Editing a nanobody against SaeR

SaeR is a DNA-binding response regulator from Bacillota, and the sequence used here may cover just one of its domains. The binding site combines a helical surface with neighbouring strands and loops.

Target sequence: MDKNKRETLVNGKRIDLTIKEFDLLWLLASENKRVFSKSELLERVWGYEYDGDANTINVHIFHLREKLQVSDDVPVFIKTVWGLGYKFEMEVTE

Starting nanobody, 118 residues: QVQLQESGGGLVQAGGSLRLSCAASGTILRLSIMGWYRQAPGKERELVAGIISKNILTYADSVKSRFTISRDNAKNTVYLQMNSLKPEDTAVYYCAATLRSSGGSTYWGQGTQVTVSS

In silico complex, binder last:
């Protein structure tokens, strides 16, 4: 049952991400502040041959956001850029 | 330009512990997603542990609760503490850094062998 899940910790609290949720998080976080279109996310995470519902990205982003918000003091990392797509945004400090 | 150097591998009996170190050049650790990967003979390389941000850590299910990834920015070093080692943990372990800048380039170390005897 748990073979395909990763253990992810947010501020020390465990959350369960599916493989697709994890891949989505990793991709978004790999290019801080870059806006990815829905089609680009589908291609990169589900593959070039994906022929399913385009709304799949919106559902996964919703679940990923909910899972990452383990408490009120966790920054909102995944942001919607209306009309364009989604990005991961964190401030990099010295 | 970017150099990653792993150390700390070796031979250990099952149930033992090892601490892997990954020394990085420059200030790359603060600007990167850091990860430890492993590859056993005949297997694909897999992500074992990662630091996505100071808030978000991830572990493969096979190593959860046994392995701990951490970062020491002052020493520009990432660690993998490996406890309760099992023979199936035997692999070459690689440190990797993915820059958050445009392009998201990933840099790899040379790898360090970990062998767990039964």
């Amino acid at each position: 049952m748990d073979k395909n899940k990763r253990e992810t910790l947010v501020n020390g609290k465990r959350i369960d991400l599916t493989i697709k949720e994890f891949d989505l998080l990793w991709l978004l976080a790999s290019e801080n502040k870059r806006v990815f279109s829905k089609s680009e996310l589908l291609e990169r995470v589900w593959g070039y041959e994906y022929d399913g519902d385009a709304n799949t990205i919106n559902v996964h982003i919703f679940h990923l956001r909910e899972k990452l918000q383990v408490s009120d003091d966790v920054p909102v990392f995944i942001k919607t850029v209306w009309g364009l797509g989604y990005k991961f945004e964190m401030e990099v400090t010295e | 330009q970017v150099q990653l150097q792993e150390s700390g591998g070796g031979l250990v009996q099952a149930g033992g512990s090892l601490r892997l170190s990954c020394a990085a050049s420059g200030t790359i650790l603060r600007l990167s997603i850091m990860g430890w990967y492993r590859q056993a003979p005949g297997k694909e390389r897999e992500l074992v542990a990662g630091i996505i941000s100071k808030n978000i850590l991830t572990y493969a299910d096979s190593v959860k609760s046994r392995f701990t990834i951490s970062r020491d920015n002052a020493k520009n070093t990432v660690y993998l503490q490996m406890n309760s080692l099992k023979p199936e943990d035997t692999a070459v372990y690689y440190c990797a850094a993915t820059l958050r800048s445009s392009g998201g380039s990933t840099y790899w170390g040379q790898g360090t062998q970990v062998t767990v005897s039964s």

All structures and binding effects here are inferred by computation, not observed. Numbering runs sequentially along each chain, with no antibody scheme. Edited residues always belong to the binder. Each mutant is built on the current lead, initially the starting nanobody, and compared with it.

The first mutant combines R30K in CDR1 with T98I and G103I in CDR3. R30 forms a salt bridge with target E94, while T98 and G103 graze target S30 and E31 respectively. The trio appears inconsequential for predicted binding and is not kept. K30 has no steady contact, I98 rests against target W26 and S30, and I103 still only grazes. The new packing may offset the lost salt bridge, or neither may matter much.

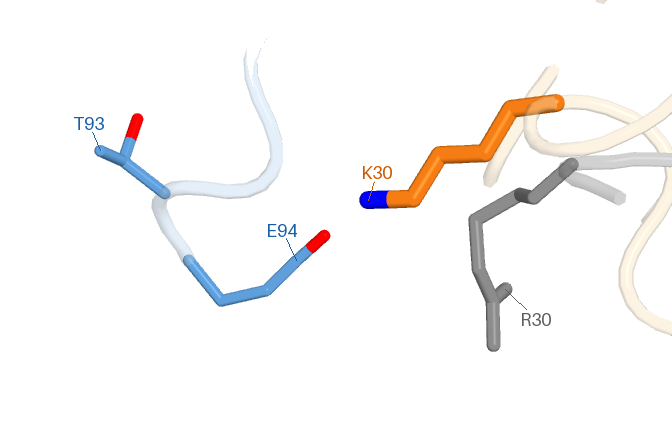
R30K near target T93 and E94, with the old side chain gray, the new one orange and target residues blue. Throughout, dashed lines are the polar contacts of just the one model drawn; the description keeps to bonds found in a majority of the models.

G103K and G104Y replace CDR3 glycines that brush target E31, and in the case of G104 also target S30. Introducing them is predicted to lower binding. Y104 lies against target E31, but K103 finds no steady partner, and binder R100 loses its hydrogen bond to the target A29 backbone and its contact with target M90. Replacing flexible glycines may shift the loop.

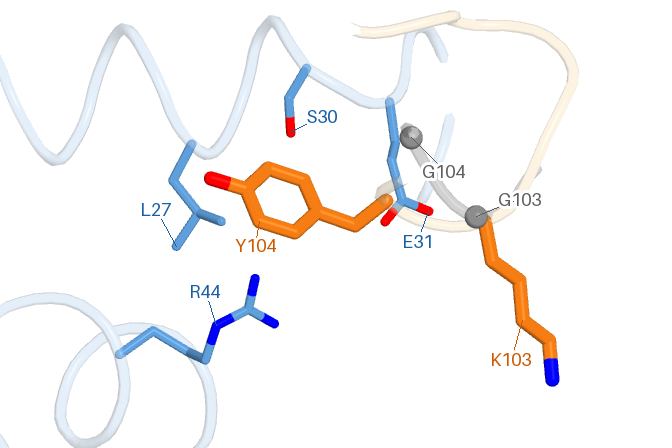
G104Y and G103K with target L27, S30, E31 and R44.

Next come L57T in CDR2 and R100Y in CDR3. L57 pairs backbone to backbone with target L9, and R100 bonds to target A29 while touching target N32 and M90. The modelled interface is likely worse than that of the current lead. T57 preserves the pairing. Y100 keeps the packing and adds target V92 but drops the hydrogen bond, a plausible cost, though the edits are not separated.

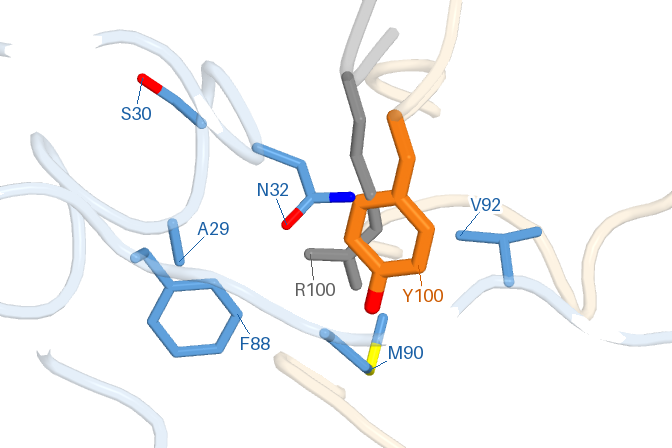
R100Y with target A29, N32, F88, M90 and V92.

I52V and N55Q in CDR2 are joined by G104V. I52 sits against target L25 and W26, N55 hydrogen-bonds to target N11 and touches target F77, and G104 is peripheral. Put simply, this binder is predicted to stick far less tightly. No reliable pose emerges, so there are no contacts to explain it. Shortening a hydrophobic side chain and lengthening a hydrogen-bonding one could each spoil a close fit.

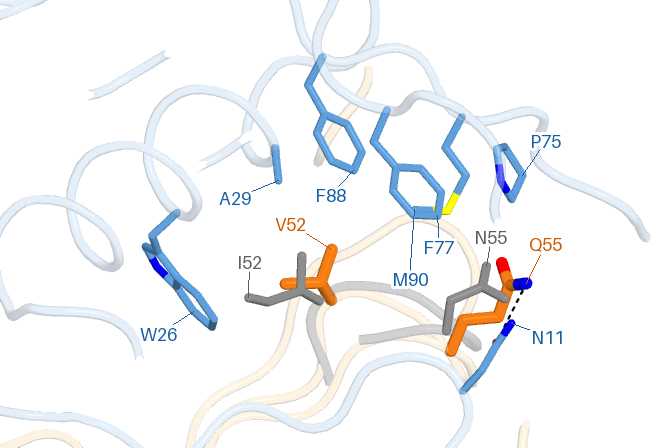
N55Q and I52V with target N11, W26, A29, F77 and F88.

I56Q, L57W and Y59K all fall in CDR2. I56 contacts target F77, while L57 and Y59 pair with the backbones of target L9 and E7, and the Y59 ring leans on target L9. Predicted binding after these edits: greatly reduced, tentatively. The model cannot place the binder with confidence. Polar replacements and an added bulky ring may disrupt the strand-like pairing with SaeR.

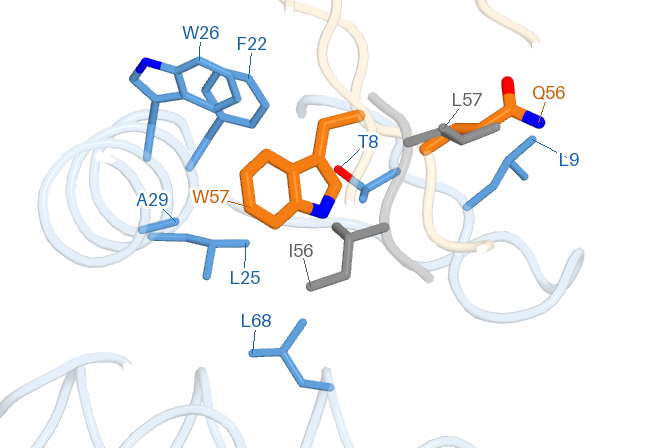
I56Q and L57W with target T8, L9, F22, L25 and W26.

The next mutant carries I56L, R100Y and G103N, at positions that respectively touch target F77, bond to target A29 and graze target E31. The combination appears detrimental to predicted binding. L56 adds target L25 and F88, but binder N55 leaves target F77, Y100 again lacks the hydrogen bond, and N103 has no steady contact. Both mutants with R100Y fall behind, which points toward arginine without isolating it.

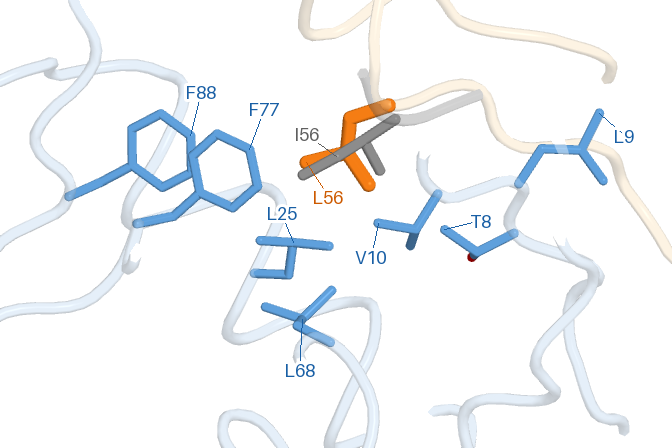
I56L with target V10, L25, L68, F77 and F88.

I33R in CDR1 and I52E put charges where isoleucines meet the target helix, I33 at W26, A29 and S30, and I52 at L25 and W26. Introducing them is expected to lower binding sharply. No dependable pose remains. This patch is largely nonpolar, and burying charges against it is probably costly.

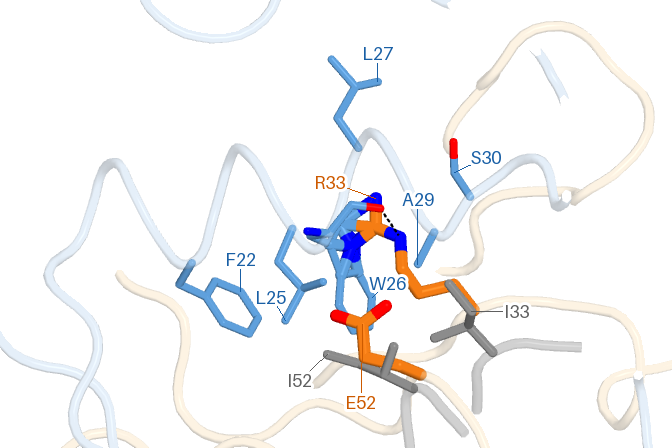
I33R and I52E with target L25, W26, A29 and S30.

L57I and G103S alter a residue paired with target L9 and one that skims target E31. The computed interface is likely worse than the current lead's. Both contacts persist, but binder R100 loses its bond to target A29. That loss may matter, although the contacts do not show which edit causes it.

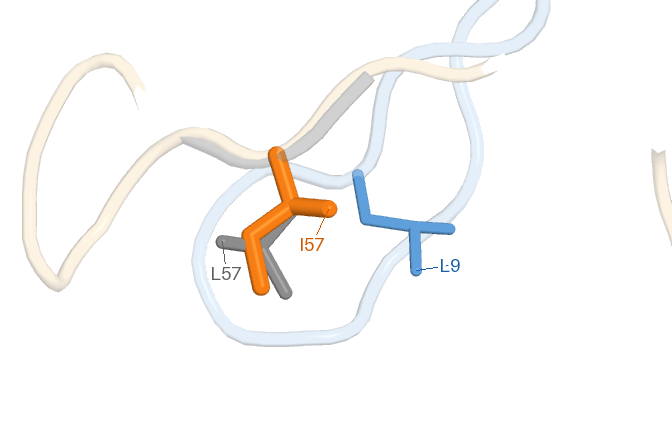
L57I beside target L9.

L31Q in CDR1 comes with T58V in CDR2. L31 just reaches target V92, while T58 hydrogen-bonds to target T8 and the E7 backbone and touches target F22. Put simply, the pair is predicted to make the binder stick more tightly, and this mutant becomes the current lead. Q31 has no steady contact. V58 gives up the hydrogen bonds and nestles against target R6 and F22, and framework L47 loses its backbone bond to target R6. Valine keeps threonine's shape, which may suit the space, but the contacts do not clearly explain the gain.

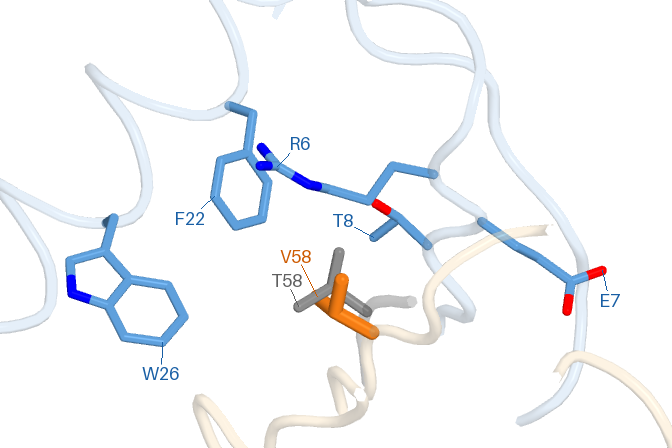
T58V with target R6, E7, T8, F22 and W26.

R30S, N55S and T98I follow. R30 touches target E94, N55 engages target N11 and F77, and T98 skims target S30. Predicted binding after these edits: much reduced, tentatively. S55 keeps the bonds to target N11 and adds one to target E91 but leaves target F77. Binder S30 only brushes target M90, and I98 again meets target W26 and S30. Since T98I was tolerated earlier alongside R30K, the serines are the likelier cause.

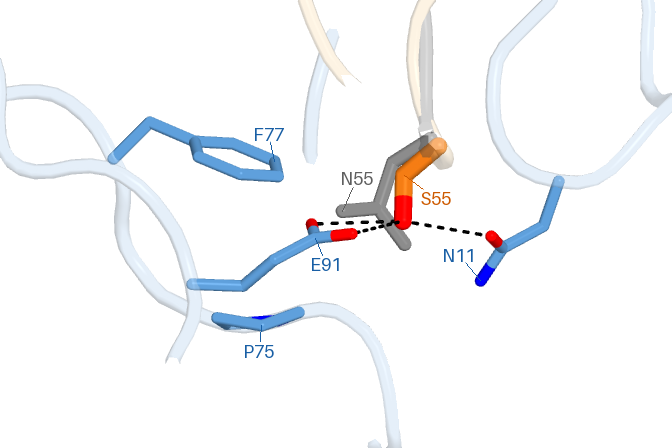
N55S with target N11, P75, F77 and E91.

I56P and V58G replace side chains resting on target F77 and on target R6 and F22, respectively. They appear severely detrimental to predicted binding, leaving no trustworthy pose. Proline lacks a backbone hydrogen-bond donor and glycine adds flexibility, so either could unsettle the paired strand.

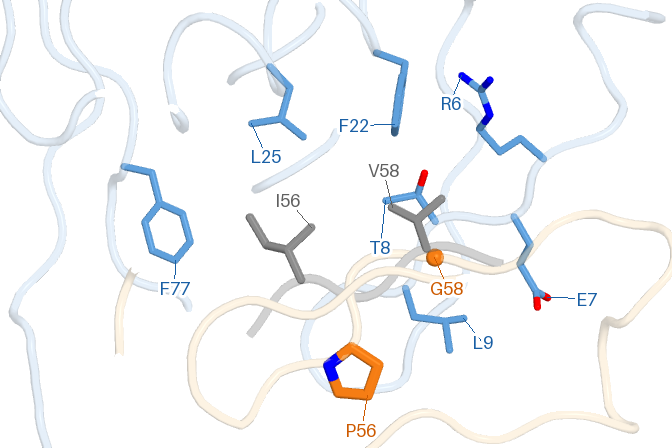
I56P and V58G laid onto the earlier design's pose, with target R6, E7, L9, F22 and F77.

V58T, a reversion, is combined with S101W and G103S in CDR3. V58 touches target R6 and F22, S101 has no steady partner, and G103 grazes target E31. Introducing them is predicted to raise binding, and all are carried into the current lead. W101 spreads over target N32, M90, E91 and V92. T58 and binder L47 recover their hydrogen bonds, the binder K54 backbone bonds to target E94, and S103 stays peripheral. The surface covered by tryptophan is a plausible contributor.

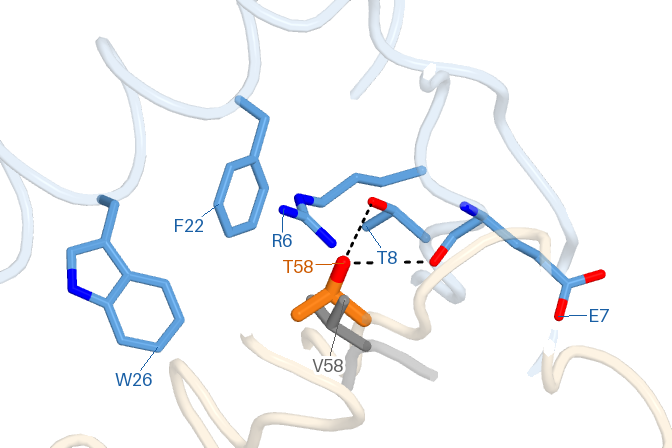
V58T with target R6, E7, T8, F22 and W26.

S53T is a single edit in CDR2, where serine only brushes target F77, M90 and E94. The modelled interface is likely better than that of the current lead, which this mutant replaces. T53 settles against target F77 and F88, and binder R100 also reaches target F88, though the K54 bond disappears. The added methyl group probably fills a small gap beside the aromatic rings.

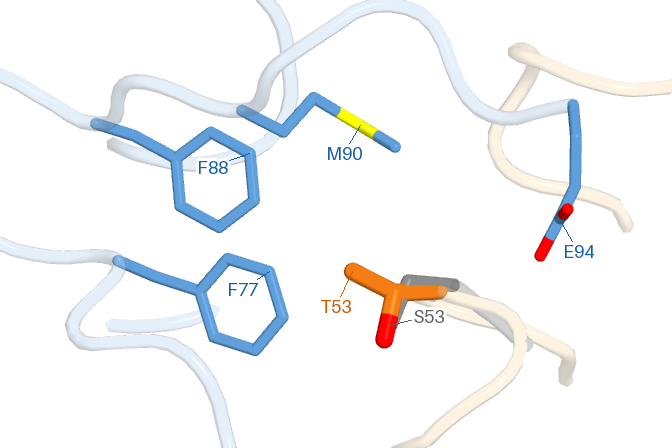
S53T with target F77, F88, M90 and E94.

N55F and T58L enlarge two polar residues. N55 engages target N11 and F77, and T58 now bonds to target R6 and the E7 backbone while touching target F22. Put simply, the binder is predicted to stick much less tightly. F55 adds target V74 and P75 and L58 reaches target W26, but their side-chain hydrogen bonds vanish, as do the bonds from binder L47 and R100. Valine worked at 58, so leucine's size or shape is more suspect than its nonpolar character.

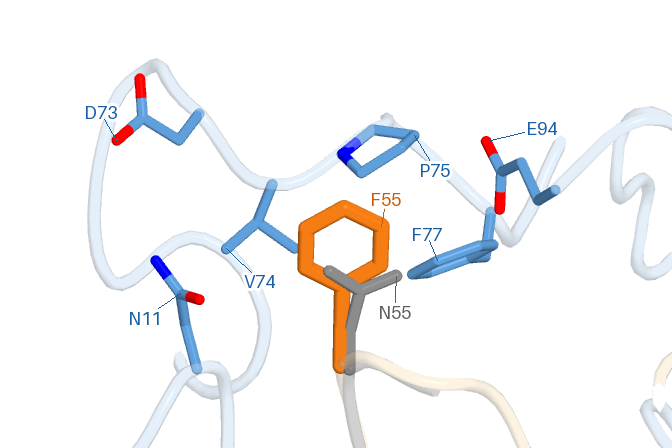
N55F with target N11, V74, P75 and F77.

W101T alone replaces the ring covering target N32, M90, E91 and V92. Predicted binding after this edit: reduced, tentatively. T101 merely skims target S30 and E31, and binder T98 and R100 lose some packing too. This supports a real contribution from tryptophan, which may also steady CDR3.

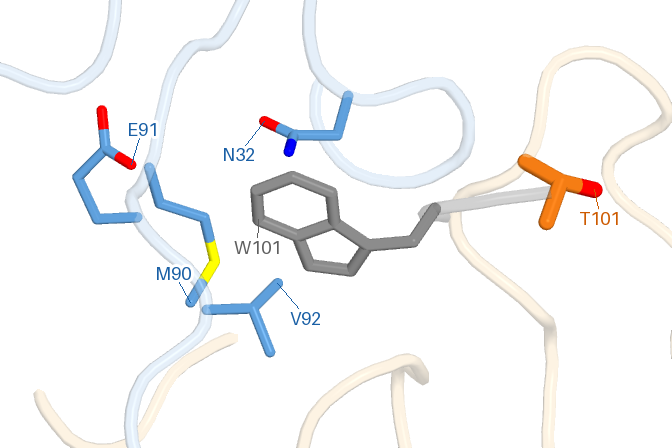
W101T with target N32, M90, E91 and V92.

K54F and Y59F change CDR2 residues that respectively graze target T93 and engage target E7 and L9. The pair appears strongly detrimental to predicted binding. F54 has no steady contact and F59 retains the tyrosine's contacts. Binder N55 slips off target F77, and R100 off target E31 and F88, but these shifts do not readily explain so large a drop.

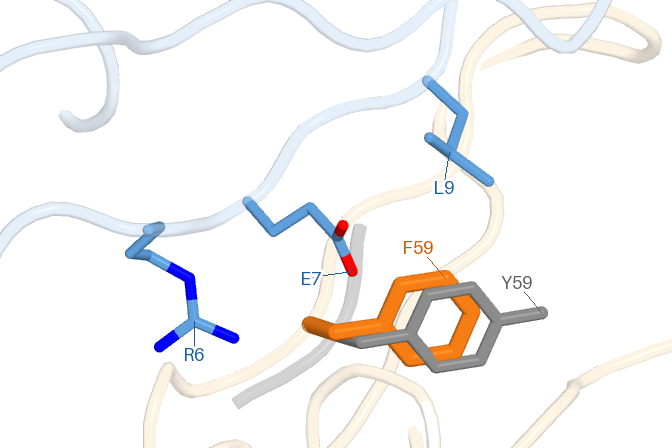
Y59F with target R6, E7 and L9.

I56Y puts a ring where isoleucine touches target F77. Introducing it is expected to lower binding. Y56 also reaches target V10, L25 and L68, while binder N55 moves from target F77 to P75. N55 also left that ring in the mutant with I56L, suggesting that reaching deeper here disturbs the neighbouring fit.

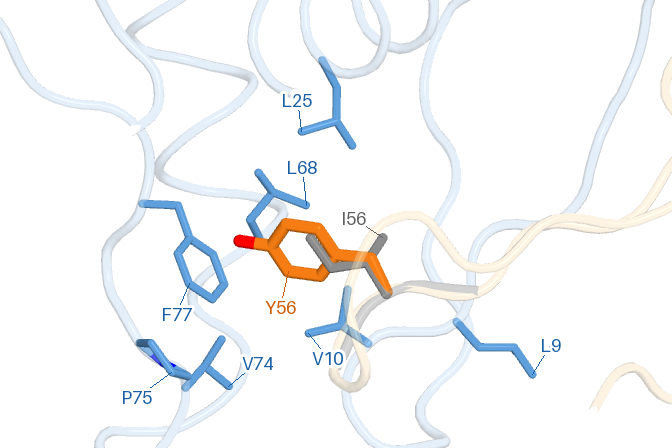
I56Y with target V10, L25, L68, P75 and F77.

S103N changes a residue that skims target E31. The computed interface is likely equal to that of the current lead, so serine stays. N103 remains at the edge, which probably explains the indifference, and a new bond from binder Q31 to the target V92 backbone brings no evident benefit.

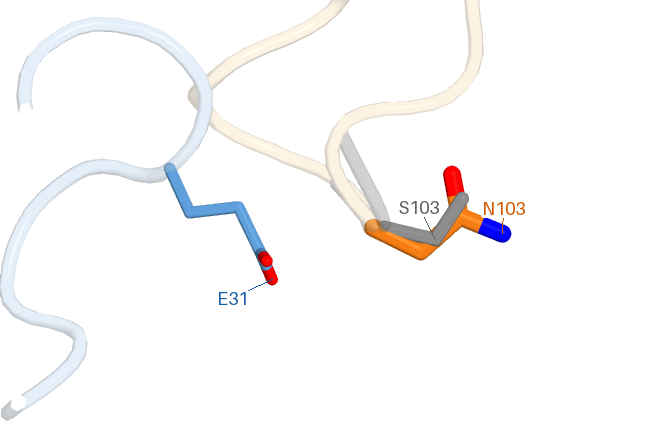
S103N beside target E31.

The best design overall is the mutant that introduced S53T. It differs from the start by L31Q, S53T, S101W and G103S, and is predicted to bind far better, with a confidently modelled interface.

Final sequence: QVQLQESGGGLVQAGGSLRLSCAASGTILRQSIMGWYRQAPGKERELVAGIITKNILTYADSVKSRFTISRDNAKNTVYLQMNSLKPEDTAVYYCAATLRWSSGSTYWGQGTQVTVSS

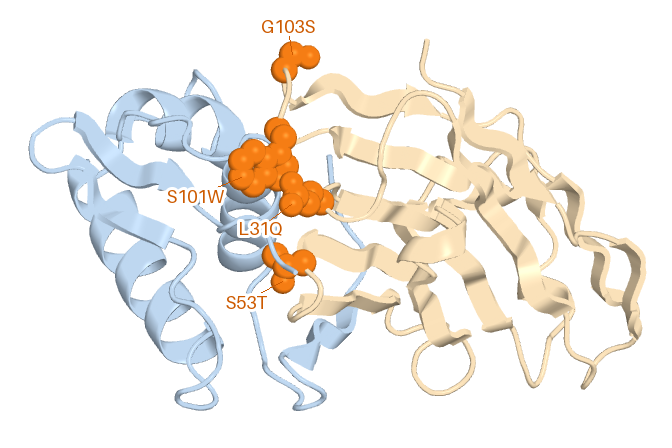
The whole final complex, with the target pale blue, the binder pale orange and side chains that differ from the start as orange spheres.

Against SaeR, the predictions favor a CDR2 whose backbone pairs with target E7, L9 and N11 through binder Y59, L57 and N55. They favor keeping those side chains, along with isoleucine at 56 and a compact branched residue, threonine or valine, at 58. Nonpolar I33 and I52 suit the target helix around W26, and threonine at 53 fits target F77 and F88. In CDR3, they favor R100 bonding to the target A29 backbone and a broad tryptophan at 101 over target M90 and V92, while 103 accepts serine or asparagine.

The predictions argue against charges on the helical patch, proline or glycine in the paired strand, and bulkier rings at 55 or 56, though much of this evidence comes from combined edits. Extra contacts are not favored when they displace the existing fit.